# Substitutions in a minibinder against a bacterial nucleoside phosphorylase domain

The target is a bacterial nucleoside phosphorylase domain-containing protein.

Target sequence: MISANAEWGPVRRFFPQAPVAKSPFGEFFSARVGAHAPLFVHGGWGKIDAAASAQYVIDRWAPRLLLNLGTCGGMQGAVERDQIVLAERTVVYDIVELMGDAEEAISDYTTRIDLGWLGSKHPGPVVRSTLVSADRDLAVADIARLRAKYGAVAADWESGAIARVAARNGQKVLILRAVSDLVGSGGGEAYGQPGFFERRSEEIMQGLLRSLPLWLDHCVGRLS

Starting binder: MRLTDEQRELVFRAAAQDPFMPPNDLTDAEIDRALELVDQLEAEGDDDYVDELRALIEERRARR

Every structure and binding outcome here comes from computation, and none from experiment.

## 1. Glu9Asp

What is the predicted binding outcome of Glu9Asp in the binder's first helix? A large reduction.

In the starting design, our first parent, Glu9 forms a salt bridge with target Arg60, hydrogen-bonds to Trp61 and lies against Phe28. The mutant has no reliably modelled position on the target. Aspartate keeps the charge but is one carbon shorter, so reach probably matters here.

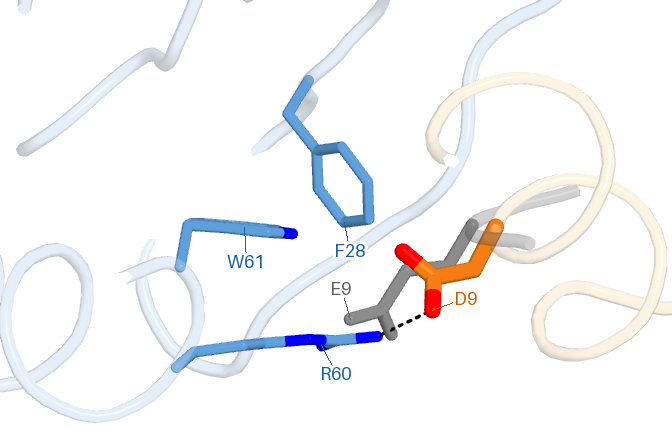
Glu9Asp with the old side chain in gray, the new one in orange, and target Phe28, Arg60 and Trp61 in blue. Throughout, dashed lines are the polar contacts of just the one model drawn; some don't hold up in repeat predictions, and the text doesn't count them.

## 2. Glu59Leu

Relative to the parent, is Glu59Leu predicted to bind more tightly or more loosely? Much more loosely.

Glu59, in the binder's third helix, forms a salt bridge with target Arg32. Leucine cannot pair with that charge, which may be why no convincing complex emerges. Glutamate stays.

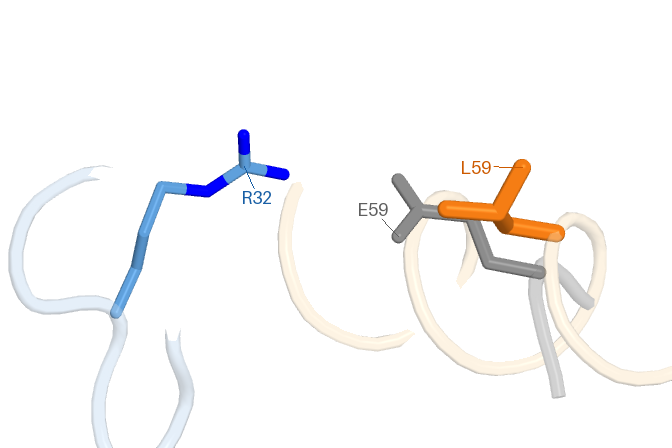
Glu59Leu beside target Arg32.

## 3. Arg13Lys

Does Arg13Lys increase predicted binding, decrease it or leave it unchanged? It decreases it sharply.

Arg13, in the binder's first helix, rests on target Trp61, and with lysine the binder's placement becomes uncertain. Both are positive, but arginine's flat guanidinium group may suit the aromatic ring better. Arginine is kept.

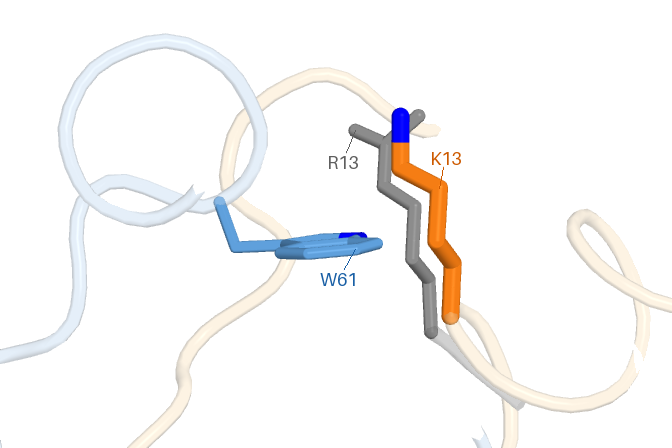
Arg13Lys beside target Trp61.

## 4. Asp46Tyr

Would Asp46Tyr be expected to compromise the binder's hold? Unlikely; the hold is predicted to tighten.

Asp46, in a binder loop, touches target Gln17. Tyrosine instead covers target Ala18 and Pro19, a nonpolar patch that plausibly favors a ring over a carboxylate. Binder Tyr49 also reaches target Ser30 and binder Glu52 meets Arg32, while the first helix loses some contact with target Ala21 and Lys22. This mutant becomes the parent.

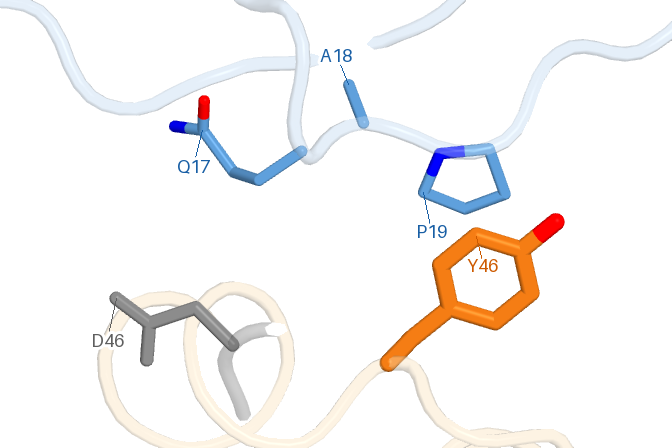
Asp46Tyr near target Gln17, Ala18 and Pro19, with the old binder laid onto the new pose.

## 5. Leu56Phe

What does Leu56Phe do to predicted binding? It improves it.

In the parent's third helix, Leu56 touches only target Arg32. Phenylalanine keeps that contact and extends across Ala35, His36 and Ala37, suggesting that the broader side chain fits this target loop more fully. Phe56 joins Tyr46 in the new parent.

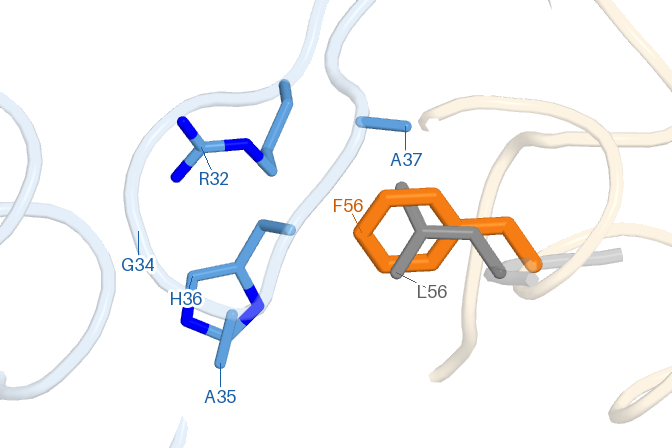
Leu56Phe beside target Arg32, Gly34, Ala35, His36 and Ala37.

## 6. Met21Lys

Is Met21Lys modelled as a tighter or a looser binder than the parent? Looser.

Met21, in a binder loop, nestles against target Trp61 and Pro63. Lysine gives up those contacts and sits close to target Arg64, where like charges probably repel in this pose. Binder Asp18 gains a salt bridge with Arg64, but binder Pro19 loses its backbone hydrogen bond to it. The parent keeps methionine.

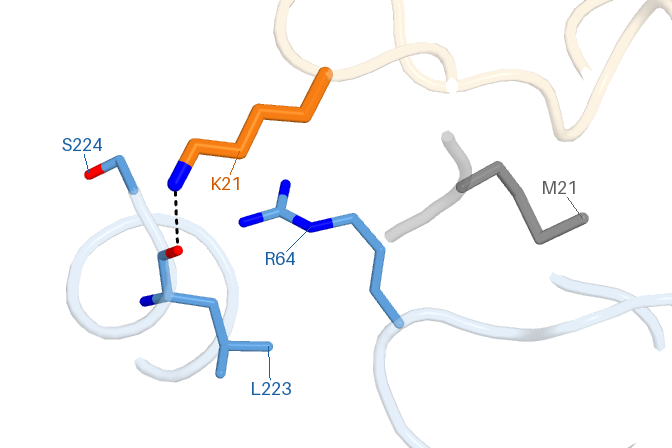
Met21Lys near target Arg64, Leu223 and Ser224, with the old binder laid onto the new pose.

## 7. Glu52Gly

Is predicted binding increased, decreased or unchanged by Glu52Gly? Greatly decreased.

The binder's loop residue Glu52 leans on target Arg32, whereas glycine makes no lasting contact. Binder Tyr49 also loses a hydrogen bond to target Ser30, so part of the cost may come from disturbing a neighbor in this parent. The substitution is set aside.

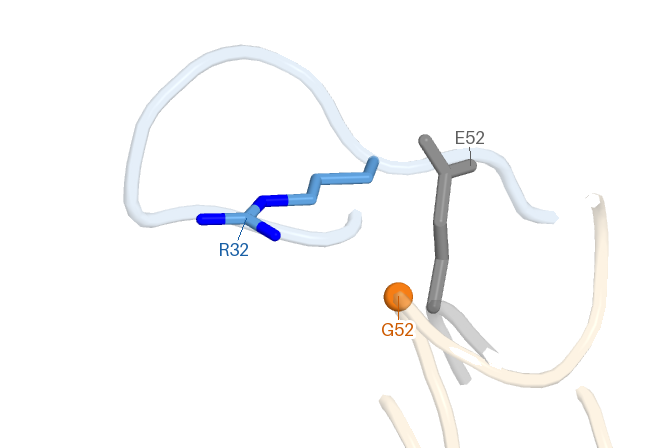
Glu52Gly beside target Arg32.

## 8. Phe12Leu

Is Phe12Leu likely to undermine the modelled hold on the target? Yes, severely.

From the binder's first helix, Phe12 spreads over target Pro19, Val20, Phe28, Phe29 and Ser30. The mutant finds no dependable binding arrangement. Leucine is hydrophobic too, but probably too small to fill this broad, partly aromatic site. The parent stands.

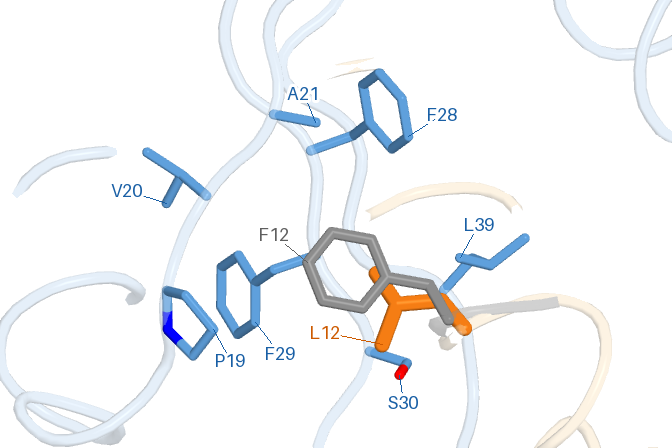
Phe12Leu laid onto the parent's pose, among target Pro19, Val20, Ala21, Phe28, Phe29, Ser30 and Leu39.

## 9. Glu52Phe

What binding outcome is computed for Glu52Phe? A large reduction.

An aromatic ring replaces the binder glutamate that lies against target Arg32, and the complex can no longer be modelled with confidence. The added bulk may fit poorly, though the contacts do not establish a cause. Glu52 remains.

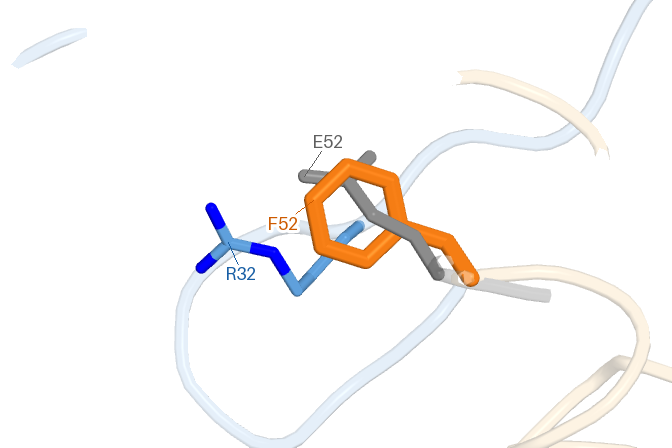
Glu52Phe laid onto the parent's pose, beside target Arg32.

## 10. Phe12Val

Compared with the parent, should we expect Phe12Val to bind more tightly or more loosely? Far more loosely.

Valine is smaller than leucine and less suited to a helix, and again the binder has no clear placement. Both results suggest that the site around target Phe28 and Phe29 needs more than hydrophobic character alone. Phe12 is retained.

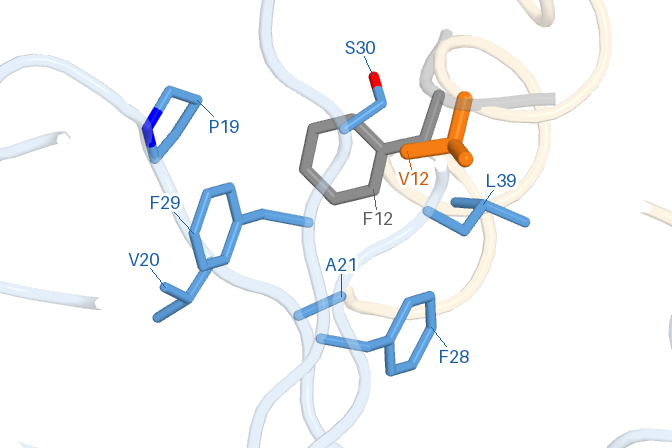
Phe12Val laid onto the parent's pose, among target Pro19, Val20, Ala21, Phe28, Phe29, Ser30 and Leu39.

## 11. Pro19Leu

Does the binder substitution Pro19Leu raise, lower or preserve predicted binding? It raises it.

At the end of the first helix, the proline touches target Val220 and hydrogen-bonds through its backbone to Arg64. Leucine settles against target His36 and Pro38 and still bonds to Arg64, now backbone to backbone. Binder Phe20 loses its own bond to Arg64 but meets target Trp61, while binder Asp18 and Met21 gain backbone hydrogen bonds with target Arg64 and Ala62, respectively.

Removing proline's ring frees the backbone, which may let this stretch pair better with the target. Leu19 is carried forward.

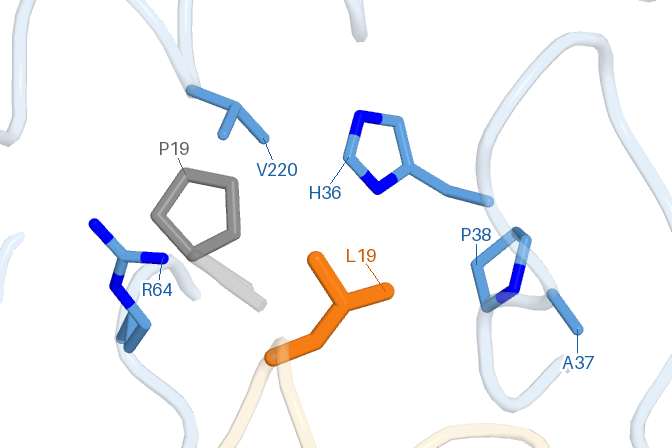
Pro19Leu near target His36, Ala37, Pro38, Arg64 and Val220, with the old binder laid onto the new pose.

## 12. Glu6Asp

Would Glu6Asp be expected to weaken the binder's grip? Unlikely; it probably stays about the same.

Glu6, in the binder's first helix, has no persistent target contact. Aspartate gains a salt bridge with target Arg60, yet this brings no clear benefit, perhaps because binder Glu9 already pairs with that arginine. The parent is unchanged.

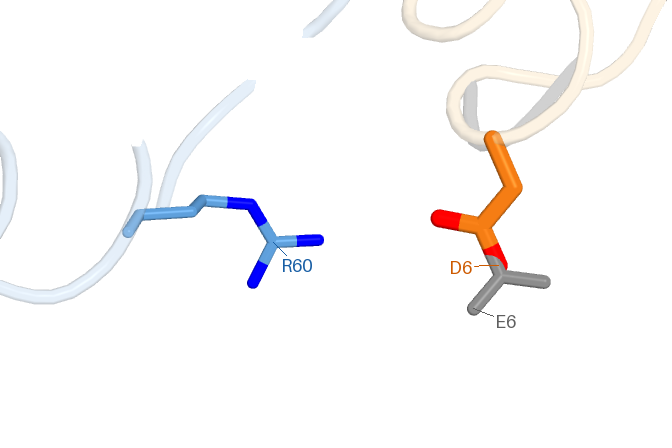
Glu6Asp beside target Arg60.

## 13. Arg8Lys

What is the predicted effect of Arg8Lys on binding? No meaningful shift.

Arg8, in the binder's first helix, touches target Pro19 and hydrogen-bonds to the backbone of Val20. Lysine preserves the bond and touches target Ala21 instead. Either long, positive donor seems adequate here, unlike at position 13. The parent keeps arginine.

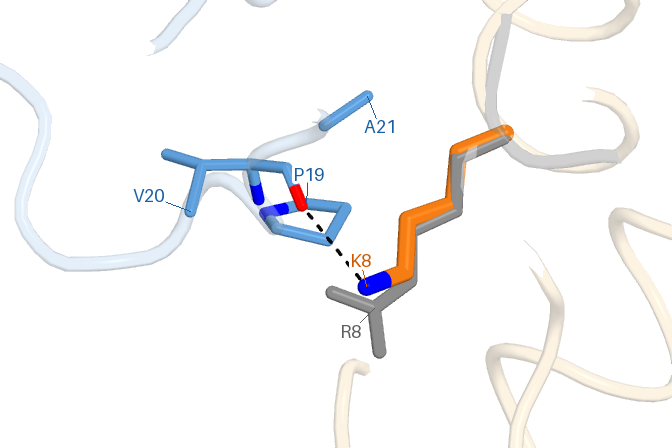
Arg8Lys beside target Pro19, Val20 and Ala21.

## 14. Glu52Gly

Against the parent that now carries Leu19, is Glu52Gly predicted to be tighter or looser? Tighter.

Glutamate's contact with target Arg32 dwindles to a graze. This time binder Tyr49 gains a hydrogen bond to target Ser30, and binder Asn24 reaches Trp61, although a few contacts elsewhere fade.

The Tyr49 bond tracks both glycine outcomes, suggesting that position 52 acts partly through its neighbor, with an effect that depends on the rest of the binder. This mutant becomes the parent.

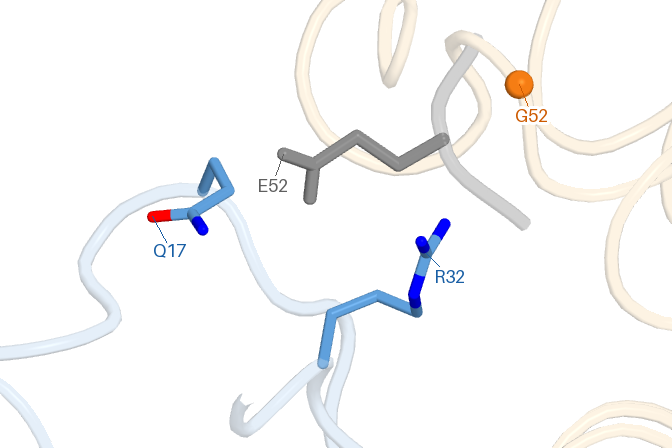
Glu52Gly near target Gln17 and Arg32.

## 15. Met21Lys

In the parent carrying Leu19 and Gly52, does Met21Lys increase, decrease or maintain predicted binding? It leaves it essentially unchanged.

Binder Met21 now touches target Arg64 and pairs backbones with Ala62. Lysine keeps both interactions, lies along Ala62 and Pro63, and hydrogen-bonds to target Gln171. That polar partner and the preserved backbone bond may explain why the charge is tolerated in this setting. With no clear gain, methionine stays.

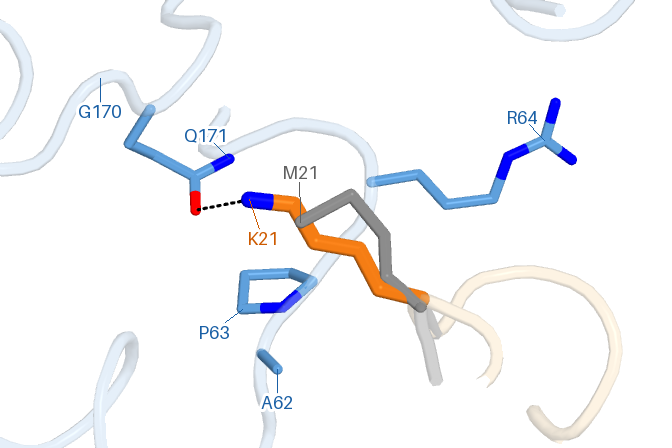
Met21Lys near target Ala62, Pro63, Arg64, Gly170 and Gln171.

## 16. Arg60Ala

Is the binder substitution Arg60Ala likely to compromise the predicted hold? Yes, it probably loosens it.

The binder's Arg60, in the third helix, hydrogen-bonds to the backbone of target Ala35. Alanine has neither the reach nor a side-chain donor, and that lost link is the likely cost. Binder Phe20 also loses contact with target Leu39. Arginine is retained.

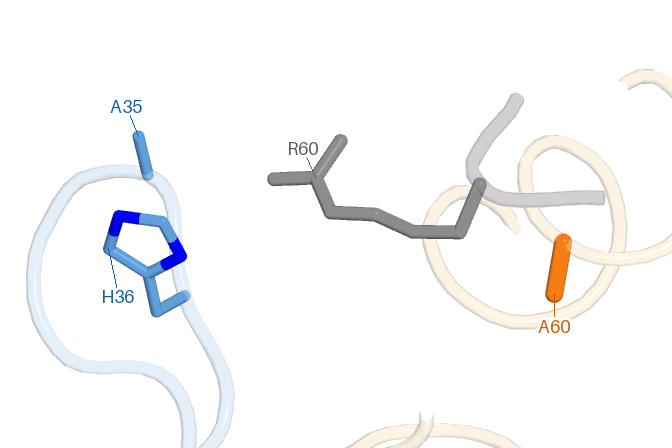
Binder Arg60Ala beside target Ala35 and His36.

## 17. Arg2Pro

What binding outcome is expected from Arg2Pro? No appreciable change.

Arg2, near the binder's N-terminus, only brushes target Val20, and proline makes no regular contact. So peripheral a position apparently has little to lose. The parent stays as it is.

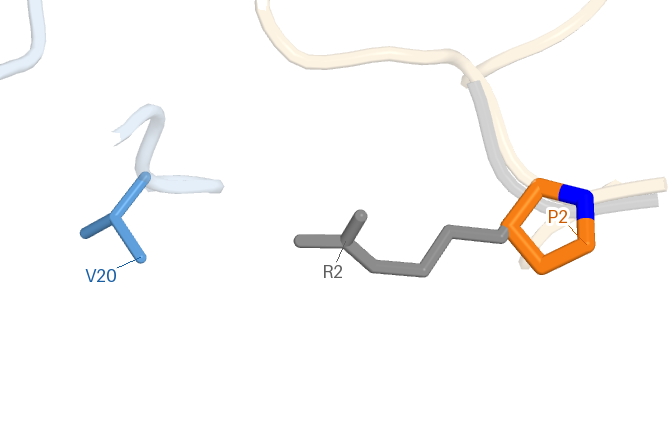
Arg2Pro near target Val20.

## 18. Tyr49Met

Is Tyr49Met predicted to bind more tightly or more loosely than the parent? Much more loosely.

The binder's loop residue Tyr49 covers target Gln17, Ala18 and Pro19 and hydrogen-bonds to Ser30, including its backbone. Methionine lies against target Phe15, Gln17 and Ala18 but loses Pro19 and the Ser30 bonds. Binder Arg60 also releases target Ala35. Tyrosine's combination of ring and hydroxyl probably secures this region, and it is kept.

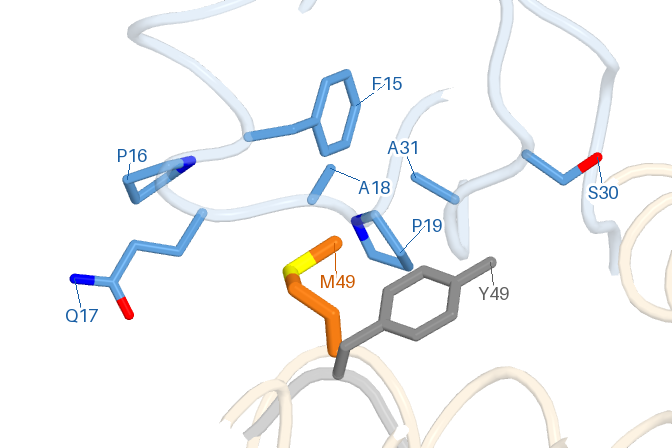
Tyr49Met among target Phe15, Pro16, Gln17, Ala18, Pro19, Ser30 and Ala31.

## What this target wants from a binder

The best design is mutant 14, carrying Pro19Leu + Asp46Tyr + Glu52Gly + Leu56Phe. It is predicted to bind far better than the starting design, with a confidently modelled interface.

Final binder: MRLTDEQRELVFRAAAQDLFMPPNDLTDAEIDRALELVDQLEAEGYDDYVDGLRAFIEERRARR

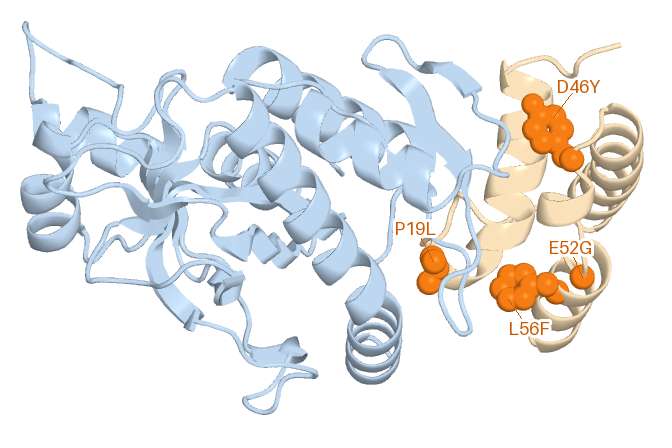
The final complex, with the target in pale blue, the binder in pale orange and side chains that differ from the start as orange spheres.

In the binder's first helix, the predictions favor a long acid at position 9 for target Arg60 and Trp61, phenylalanine at 12 for the patch around Phe28 and Phe29, and arginine at 13 against Trp61. Leucine at 19 suits target His36 and Pro38, with the nearby binder backbone bonding to Ala62 and Arg64.

Further along, they favor tyrosines at 46 and 49 over target Ala18 and Pro19, the second also bonding to Ser30. The target loop from Arg32 to Ala37 is best served by phenylalanine at 56 and a long donor such as arginine at 60. Glutamate at 59 is also favored, although its starting salt bridge is absent from the final model.

The predictions argue against shrinking these anchors, removing their polar groups or placing phenylalanine at 52. Binder positions 2, 6 and 8 tolerate the substitutions tried. Glycine at 52 helps, and lysine at 21 is harmless, only in parents that already carry Leu19, so a substitution needs judging afresh when its parent changes.